Residue swaps in a nanobody against the LexA repressor DNA-binding domain-containing protein

The target is the LexA repressor DNA-binding domain-containing protein, and the binder is a nanobody.

Target sequence: MGKNNREKNPFTRLQGQYLAYIAMYTKLHRRPPAEADLQKFFGVTPPSVHDMILTLEKRGLISRTPGRARAIEVLVPQDQLPALD

Starting nanobody, numbered straight along the chain: QVQLVESGGGLVQAGGSLRLSCAASGSVSRIYIYGWYRQAPGKERELVAAIGRLRNFTYYADSVKGRFTISRDNAKNTVYLQMNSLKPEDTAVYYCAAYFKDGNDGYWGQGTQVTVSS

Predicted complex (target, then binder):
Amino acid sequence: MGKNNREKNPFTRLQGQYLAYIAMYTKLHRRPPAEADLQKFFGVTPPSVHDMILTLEKRGLISRTPGRARAIEVLVPQDQLPALD
Amino acid sequence: QVQLVESGGGLVQAGGSLRLSCAASGSVSRIYIYGWYRQAPGKERELVAAIGRLRNFTYYADSVKGRFTISRDNAKNTVYLQMNSLKPEDTAVYYCAAYFKDGNDGYWGQGTQVTVSS
Repeated sequence: MGKNNREKNPFTRLQGQYLAYIAMYTKLHRRPPAEADLQKFFGVTPPSVHDMILTLEKRGLISRTPGRARAIEVLVPQDQLPALD
Repeated sequence: QVQLVESGGGLVQAGGSLRLSCAASGSVSRIYIYGWYRQAPGKERELVAAIGRLRNFTYYADSVKGRFTISRDNAKNTVYLQMNSLKPEDTAVYYCAAYFKDGNDGYWGQGTQVTVSS
């Protein structure tokens, strides 16, 4: 059965770009990105990436294992993600 | 439901250039992103470059930045890899891949051999 959270937790444009990139990175590399990969792609600082990851987790858009690199899973179905800019 | 056919591989001396082509057929309108991968003997397959089919997203591995250029011609459903300043360590079988947005598995070509002699 589908998850109810995606219908009740819309995401911002920037949040959508993070989700889209995480999904695309995982598709291309066959593993999730580390936070450093997100820093490099988005051109932002480590605290900015970390704050975004915590926000995405809080909103139910990803799951992650704290303290483990490359342990991010996008919880929004890929067909509902925006295209990466 | 996508078929990919690579061409353009061969033997080239260090410092030379090659252009690889990958022609896609089948459900090509569903392709979200193309990738070029390579696998050298005894090594794991690695992503070399990627390009969005409709978007301007591109990616290059650090080892090829400035030397390789990925491009596409959507009228021909073809993606290219221009390889300049080739080095012996670029020797590998090069594979074209295509991915749908809503799928995690890629479609793959049979590969084309690139051999760079010193």

Every structure and every verdict on binding below is computed, a forecast of interface quality that no experiment has tested.

The first candidate has phenylalanine in place of Tyr99, in the binder's third loop (CDR3). If this swap is introduced into the binder, binding to the target is predicted to stay about the same. The template, meaning the best design so far, is still the starting nanobody. Its Tyr99 lies against the target's Lys27 and Leu28, and phenylalanine touches the same two residues. The two side chains differ only by a hydroxyl group, which probably matters little here.

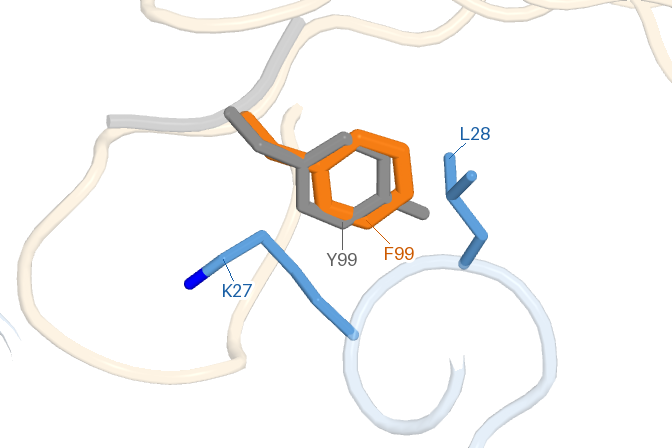
Phenylalanine in place of Tyr99, beside the target's Lys27 and Leu28; the old side chain is gray, the new one orange and the target's residues blue. Here and below, any dashes link polar atoms that lie close in one sampled model; some don't hold up in repeat predictions, and the text doesn't count them.

The next candidate has asparagine in place of Asp102, also in CDR3. With this swap, binding is predicted to hold steady, and the template is unchanged. Asp102 makes only slight contact with the target's Gln78 and Asp79. The asparagine side chain hydrogen-bonds to the backbone of Asp79, yet the forecast hardly moves. One polar bond at the rim of an interface may add little, since water can offer similar bonds.

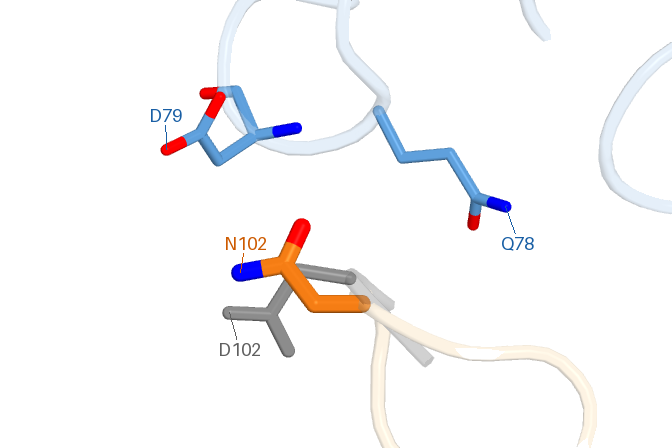
Asparagine in place of Asp102, with the target's Gln78 and Asp79.

Now four swaps come together: tryptophan in place of Ile33 (CDR1), valine in place of Ala50 (CDR2), aspartate in place of Tyr99 and threonine in place of Lys101 (both CDR3). Following them, the modelled complex with the target is far less stable, so the template stays. In the template, Ile33 touches the target's Met24 and Leu28, Ala50 touches Leu28, and Tyr99 touches Lys27 and Leu28. Lys101 bonds through its backbone to Lys27 and through its side chain to the backbone of Leu81. The candidate has no trustworthy placement on the target, so its own contacts can't be read. Tryptophan is much larger than isoleucine and may not fit, but the four swaps can't be told apart.

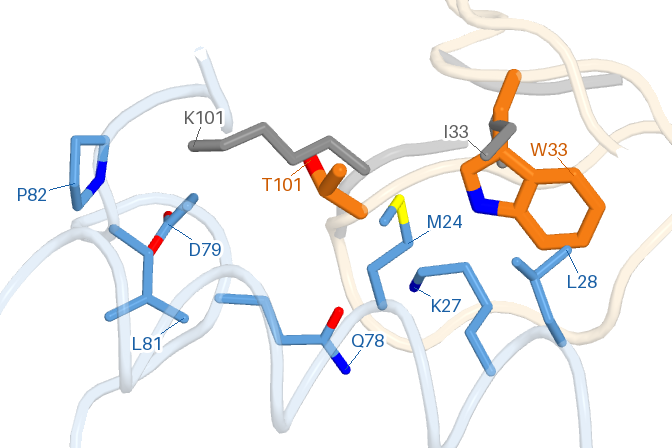
Threonine in place of Lys101 and tryptophan in place of Ile33, laid onto the template's pose, near the target's Met24, Lys27, Leu28 and Leu81.

Another group of four falls entirely in CDR3: valine in place of Tyr99, leucine in place of Phe100, isoleucine in place of Lys101 and leucine in place of Gly103. In silico, this variant's affinity declines steeply relative to the template, which is kept. In the template, the backbones of residues 100, 101 and 103 all hydrogen-bond to the target's Lys27. The candidate again has no dependable pose. Isoleucine has no polar group with which to replace the bond from Lys101's side chain to Leu81, a likely cost, though not one that can be separated from the other three swaps.

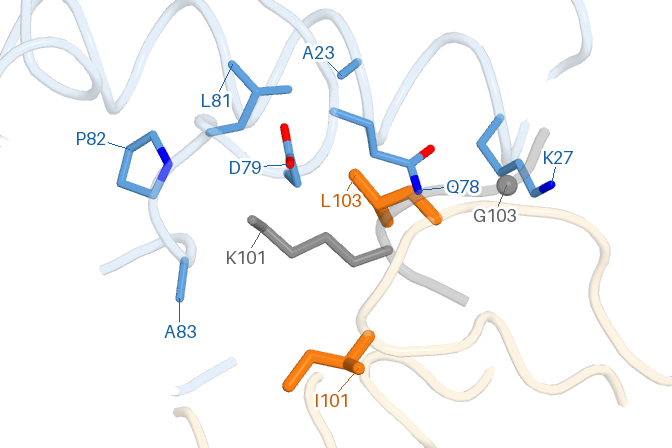
Leucine in place of Gly103 and isoleucine in place of Lys101, near the target's Lys27, Gln78 and Leu81.

The next candidate combines serine in place of Tyr32 (CDR1), isoleucine in place of Phe57 (CDR2), arginine in place of Tyr99 and glutamate in place of Gly103. Carrying these, the binder is predicted to attach to the target far less firmly, and the template stands. There, Tyr32's side chain bonds to the backbone of the target's Leu84, while Phe57 lies against Met24, Phe41 and Leu84. No reliable pose emerges for the candidate. Arginine at 99 would bring a positive charge towards the target's Lys27, also positive, which may contribute, but no single swap can be blamed.

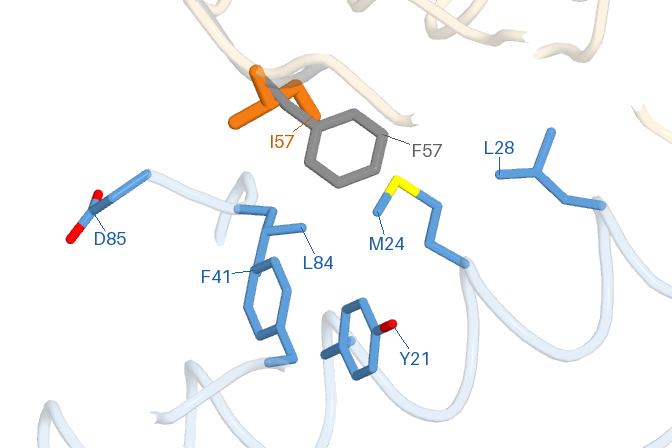
Isoleucine in place of Phe57, laid onto the template's pose, near the target's Tyr21, Met24, Phe41 and Leu84.

Next come leucine in place of Ile33, proline in place of Arg55, leucine in place of Phe57 and glycine in place of Phe100. Of the two, the template and this candidate, the better predicted binder is the template, by a wide margin. This time there is a pose to inspect. Leu33 keeps the contacts with the target's Met24 and Leu28. Pro55 loses the light touch that Arg55 has on Ala83, Leu84 and Asp85. Leu57 reaches only Leu84, and Gly100 no longer bonds to Lys27. Elsewhere, Asp62 loses its salt bridge with Lys40, while Tyr32 gains a hydrogen bond to Gln78. Leucine is smaller than phenylalanine and has no ring, which probably explains the thinner contact at 57; the overall loss belongs to the group.

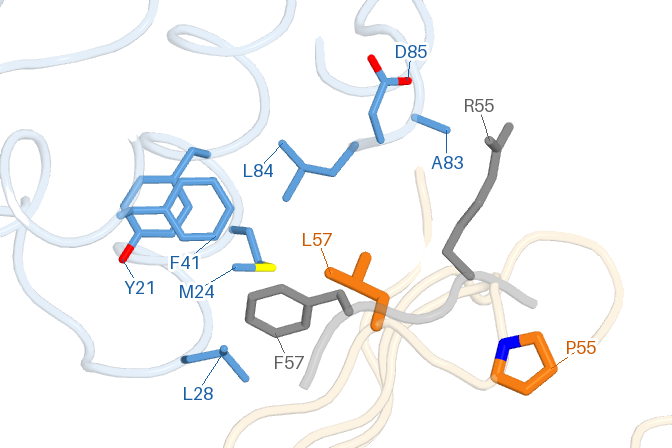
Leucine in place of Phe57 and proline in place of Arg55, with the target's Met24, Phe41, Ala83 and Leu84.

The following candidate has valine in place of Ile33, phenylalanine in place of Tyr99, tyrosine in place of Phe100 and glutamine in place of Asp102. If these swaps are introduced, binding to the target is predicted to improve, and the candidate becomes the new template. Val33 and Phe99 keep the contacts of the residues they replace, and Tyr100 keeps the backbone bond to the target's Lys27. Gln102's side chain bonds to the backbone of Asp79, while Asn104 loses its bond to Gln78. These contacts don't account for the gain. Phenylalanine at 99 made little difference alone, so the benefit probably needs one or more of the other swaps.

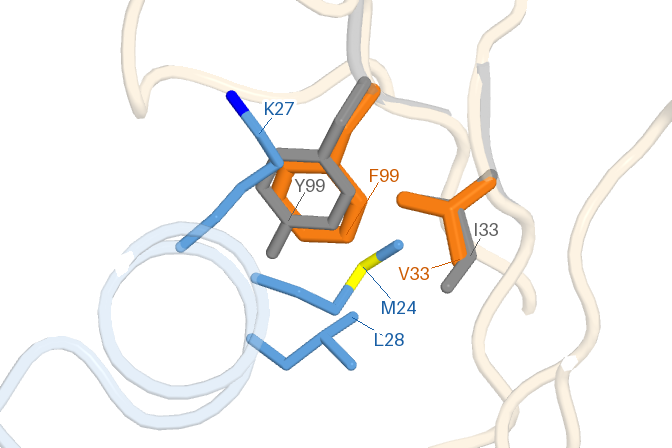
Valine in place of Ile33 and phenylalanine in place of Tyr99, near the target's Met24, Lys27 and Leu28.

On this new template, the next four swaps are proline in place of Tyr32, glutamine in place of Tyr59 (CDR2), leucine in place of Phe99 and serine in place of Gly103. With them, binding is predicted to weaken greatly, and the template is retained. In it, Tyr32 touches the target's Met24, Tyr59 both touches and hydrogen-bonds to His29, and Phe99 covers Lys27 and Leu28. The candidate's placement is too uncertain to interpret. Glutamine lacks the aromatic ring that Tyr59 sets against His29, one plausible loss among four changes.

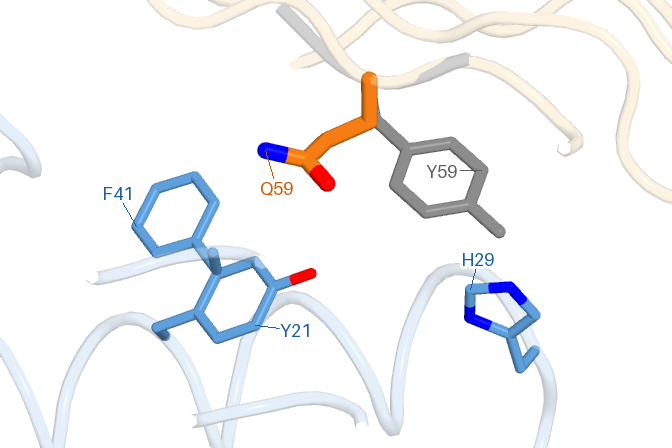
Glutamine in place of Tyr59, laid onto the template's pose, near the target's Tyr21, His29 and Phe41.

A single swap follows: threonine in place of Gly52, in CDR2. Following it, the modelled complex is more stable, and threonine is carried forward. Gly52 has no lasting contact with the target, whereas Thr52 lightly touches Met24. Phe57 meanwhile loses its contact with Leu28. Glycine has no side chain, so even a small one adds some surface here, though so light a touch may not be the whole explanation.

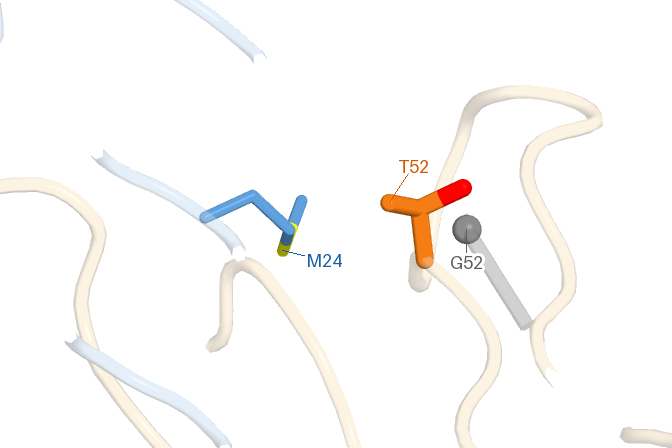
Threonine in place of Gly52, near the target's Met24.

The next candidate has isoleucine in place of Tyr32, threonine in place of Tyr100, leucine in place of Gln102 and glutamine in place of Gly103. In silico, its affinity declines relative to the template, which stays. Ile32 only grazes the target's Met24 and Lys27, and Thr100 loses the backbone bond to Lys27. Leu102 makes fuller contact with Gln78 and Asp79, and Gln103 keeps its backbone bond. Further away, the salt bridge between Asp62 and Lys40 disappears. Isoleucine is smaller than tyrosine, which may explain the weaker touch at 32, but the decline can't be assigned to one swap.

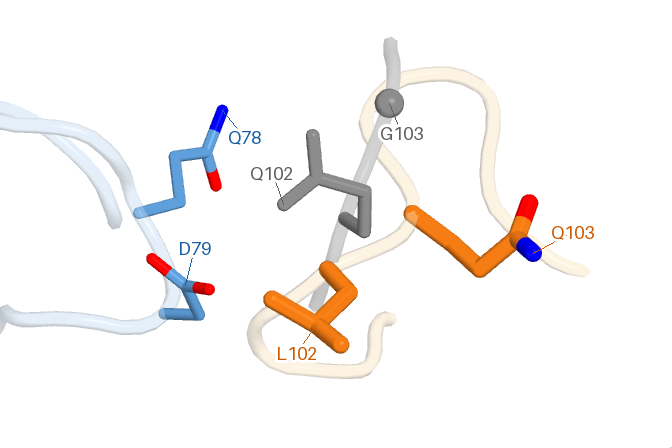
Leucine in place of Gln102 and glutamine in place of Gly103, near the target's Gln78 and Asp79.

Now glutamate takes the place of Gln102. Carrying this swap, the binder is predicted to attach to the target with about equal firmness, and the template is unchanged. The new negative charge sits close to the target's Asp79, also negative. At the same time Tyr32 and Asn104 gain contact with Lys27, and Tyr59 loses contact with His29. Some repulsion is likely, but it may be offset by those gains.

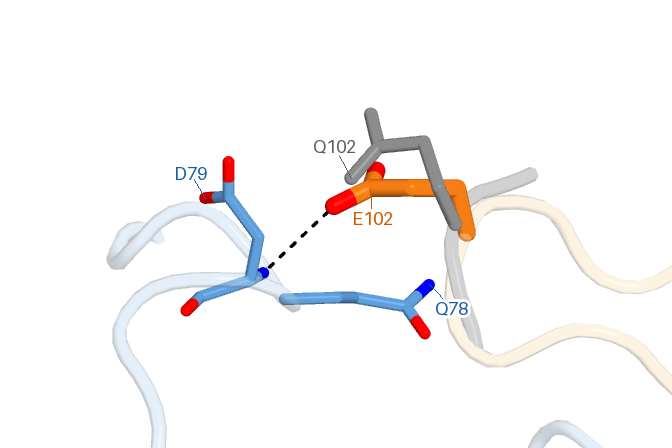
Glutamate in place of Gln102, near the target's Gln78 and Asp79.

Aspartate in place of Val33 is next, again alone. Of the two, the template and this candidate, the better predicted binder is clearly the template. Val33 lies against the target's Met24 and Leu28, both nonpolar, and the candidate has no dependable pose. A charged side chain is probably costly in such greasy surroundings, because it gives up water and gets no partner in return. As nothing else changes, the large loss can be traced to this swap.

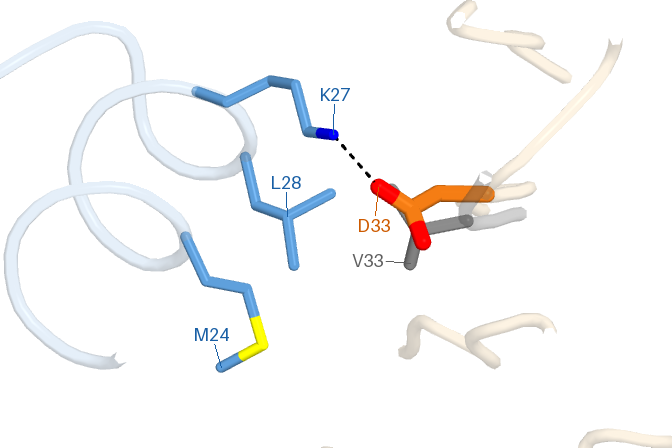
Aspartate in place of Val33, near the target's Met24, Lys27 and Leu28.

Four swaps follow: methionine in place of Tyr32, valine in place of Phe57, asparagine in place of Phe99 and asparagine in place of Lys101. If they are introduced, binding to the target is predicted to weaken severely, so the template holds. Its Phe57 touches the target's Tyr21, Met24, Phe41 and Leu84, and its Lys101 bonds to Lys27 and Leu81. Where the candidate would sit is unclear. Valine is far smaller than phenylalanine and would probably cover less of that nonpolar patch, but the swaps act together.

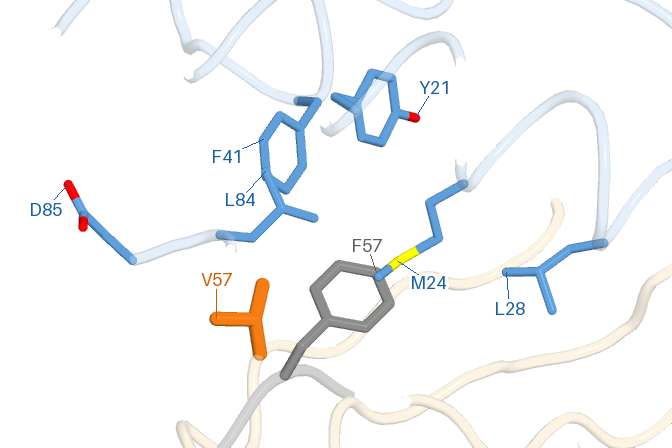
Valine in place of Phe57, near the target's Tyr21, Met24, Phe41 and Leu84.

The next candidate has lysine in place of Phe99. With this swap, binding is predicted to weaken, and Phe99 stays in the template. The lysine side chain hydrogen-bonds to the backbone of the target's Lys27 but no longer touches Leu28. Lys101 also loses its side-chain bond to Leu81. Two positive side chains close together probably repel, and the new bond doesn't seem to make up for it.

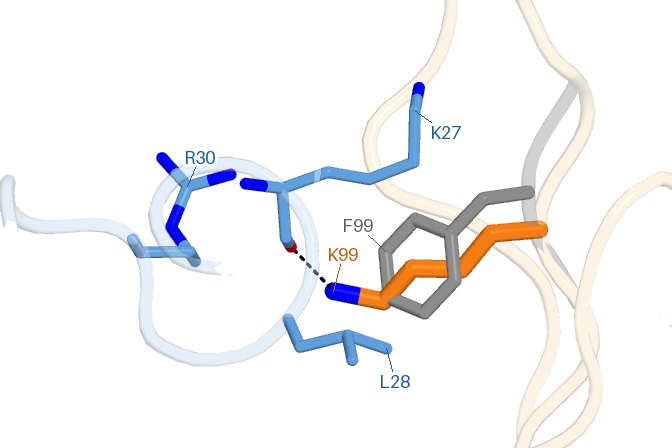
Lysine in place of Phe99, near the target's Lys27, Leu28 and Arg30.

Leucine in place of Phe99 tests the same position with a nonpolar side chain. Following this swap, the modelled complex is less stable, and the template is kept. Leu99 still touches the target's Lys27 and Leu28, so the contacts alone don't explain the drop. The missing aromatic ring, with its broad flat face, is a possible reason.

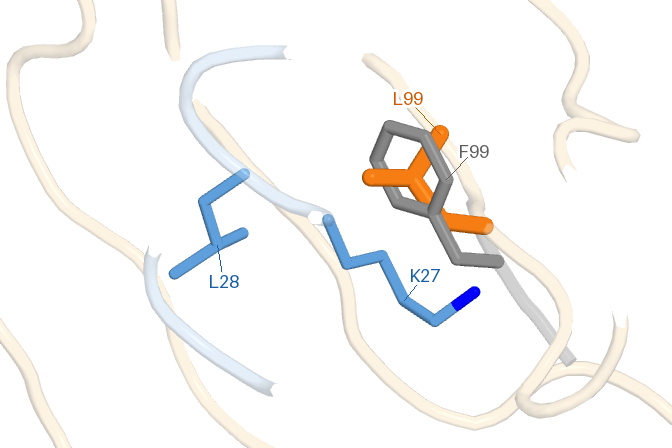
Leucine in place of Phe99, near the target's Lys27 and Leu28.

Next, leucine takes the place of Gly103. In silico, this variant's affinity improves over the template, and leucine is carried forward. The backbone bond from residue 103 to the target's Lys27 is the same before and after, and the new side chain adds no clear contact of its own. The changes lie elsewhere: Tyr32 now touches Ala83 and its side chain bonds to the backbone of Leu84, and Phe57 regains Leu28. The benefit therefore looks indirect, and the contacts don't show how it arises.

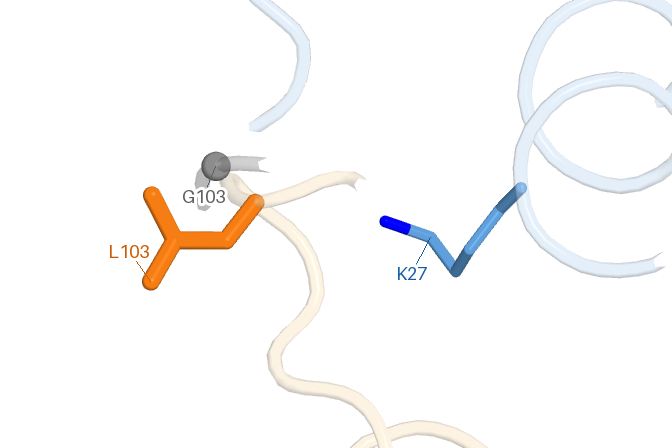
Leucine in place of Gly103, near the target's Lys27.

Asparagine in place of Phe57 comes next, alone. Carrying it, the binder is predicted to attach to the target much less firmly, and the template remains. Phe57 touches five target residues: Tyr21, Met24, Leu28, Phe41 and Leu84. Asn57 gives up all five for one side-chain bond to the backbone of Asp85. Tyr32 also loses Ala83 and Leu84, and Val33 loses Met24. A small polar side chain is probably a poor substitute for a large aromatic one against a mostly nonpolar patch.

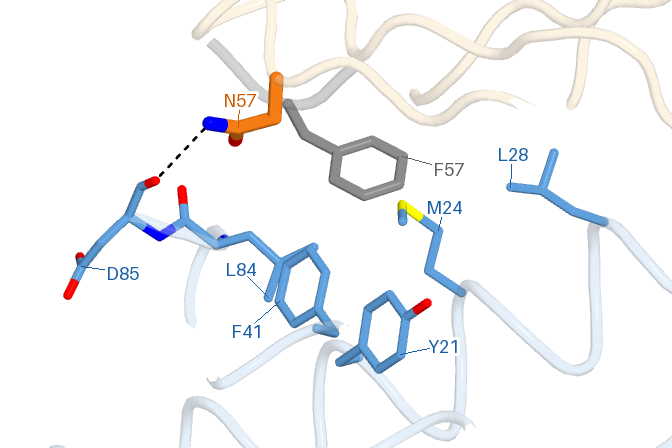
Asparagine in place of Phe57, near the target's Tyr21, Met24, Leu28, Phe41 and Leu84.

Another candidate joins asparagine in place of Thr52, methionine in place of Tyr100, phenylalanine in place of Leu103 and serine in place of Asn104. Of the two, the better predicted binder is the template, by a large margin. Residues 52, 100 and 103 keep their contacts with the target. Ser104 loses the bond to Gln78, and its backbone bonds to Arg30 instead. Tyr32 loses Ala83 and Leu84, and Arg55 loses Ala83. Serine's shorter side chain may not reach Gln78, but the size of the fall can't be assigned to any one swap.

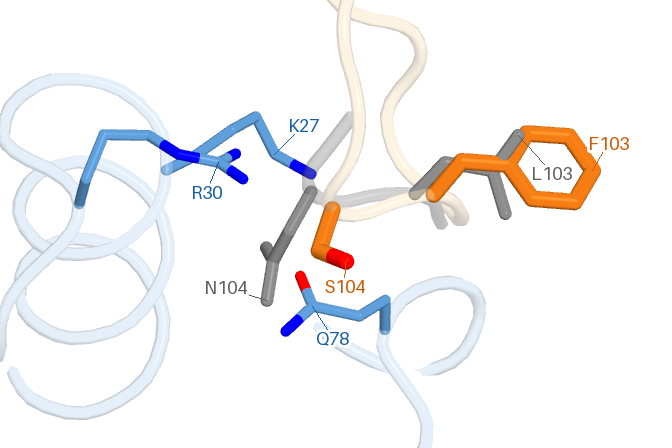
Serine in place of Asn104 and phenylalanine in place of Leu103, near the target's Lys27, Arg30 and Gln78.

The last candidate has arginine in place of Tyr100. If this swap is introduced, binding to the target is predicted to weaken, and the template stays as it was. The backbone bond to the target's Lys27 survives. What goes is Tyr32's hold on Ala83 and Leu84, and Phe57's contact with Leu28. Those losses fit the decline, but the contacts don't show why a change at 100 causes them.

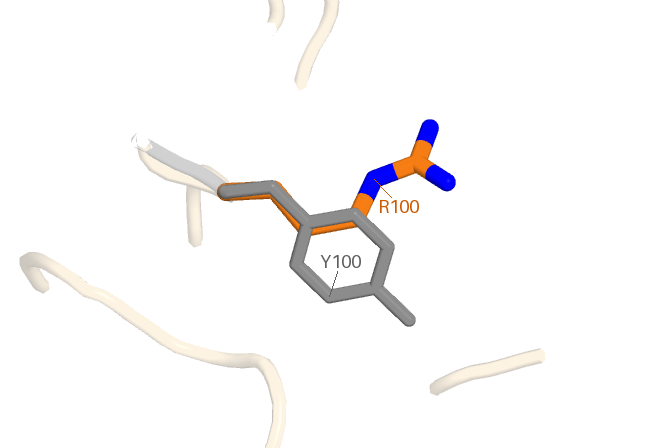
Arginine in place of Tyr100, where no target residue is close enough to be drawn.

The best design is therefore the template that gained leucine at 103. It differs from the starting nanobody by Val33, Thr52, Phe99, Tyr100, Gln102 and Leu103, and is predicted to bind far better.

Final nanobody: QVQLVESGGGLVQAGGSLRLSCAASGSVSRIYVYGWYRQAPGKERELVAAITRLRNFTYYADSVKGRFTISRDNAKNTVYLQMNSLKPEDTAVYYCAAFYKQLNDGYWGQGTQVTVSS

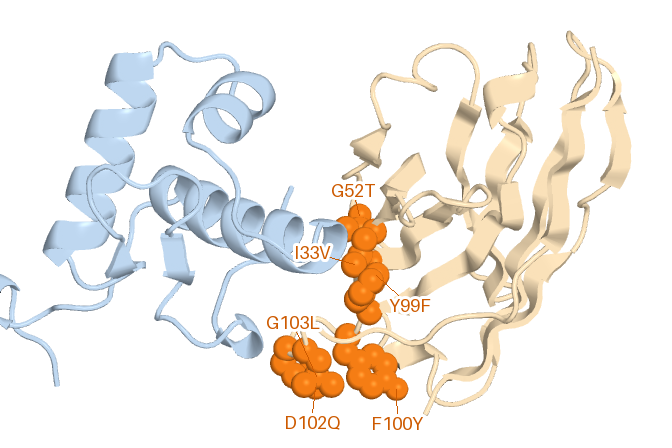
The whole final complex, with the target pale blue, the binder pale orange and the side chains that differ from the start shown as orange spheres.

What does this target want from a binder? The predictions favor a large aromatic side chain at 57, set against the target's Tyr21, Met24, Leu28, Phe41 and Leu84. Asparagine there is very costly alone, and leucine, isoleucine and valine appear only in groups that fall far behind. Position 33 calls for a modest nonpolar side chain facing Met24 and Leu28. Valine and isoleucine both serve, while aspartate is to be avoided.

Position 99 suits an aromatic ring over Lys27 and Leu28. Tyrosine and phenylalanine rank alike in the one direct comparison, and leucine and lysine each do worse alone. Around it, the CDR3 backbone bonds to Lys27 recur in the better designs, but they aren't enough, since some weaker candidates keep them too. Tyrosine is the safer choice at 100, where arginine alone weakens the prediction. Lysine at 101 and tyrosine at 32 can both bond to the target's loop, at Leu81 and Leu84. Their replacements were tried only in losing groups, so the case for keeping them is suggestive rather than proven.

Position 102 is forgiving: asparagine on the starting design and glutamate on a later one change little. Threonine at 52 and leucine at 103 each help when added alone to the template of the moment, although leucine at 103 also appears in an early group that fails, so its value may depend on its neighbours. Overall, the predictions favor nonpolar and aromatic side chains against the helices, polar ones that can bond to the loop from Leu81 to Asp85, and no charge at 33 or extra positive charge beside Lys27.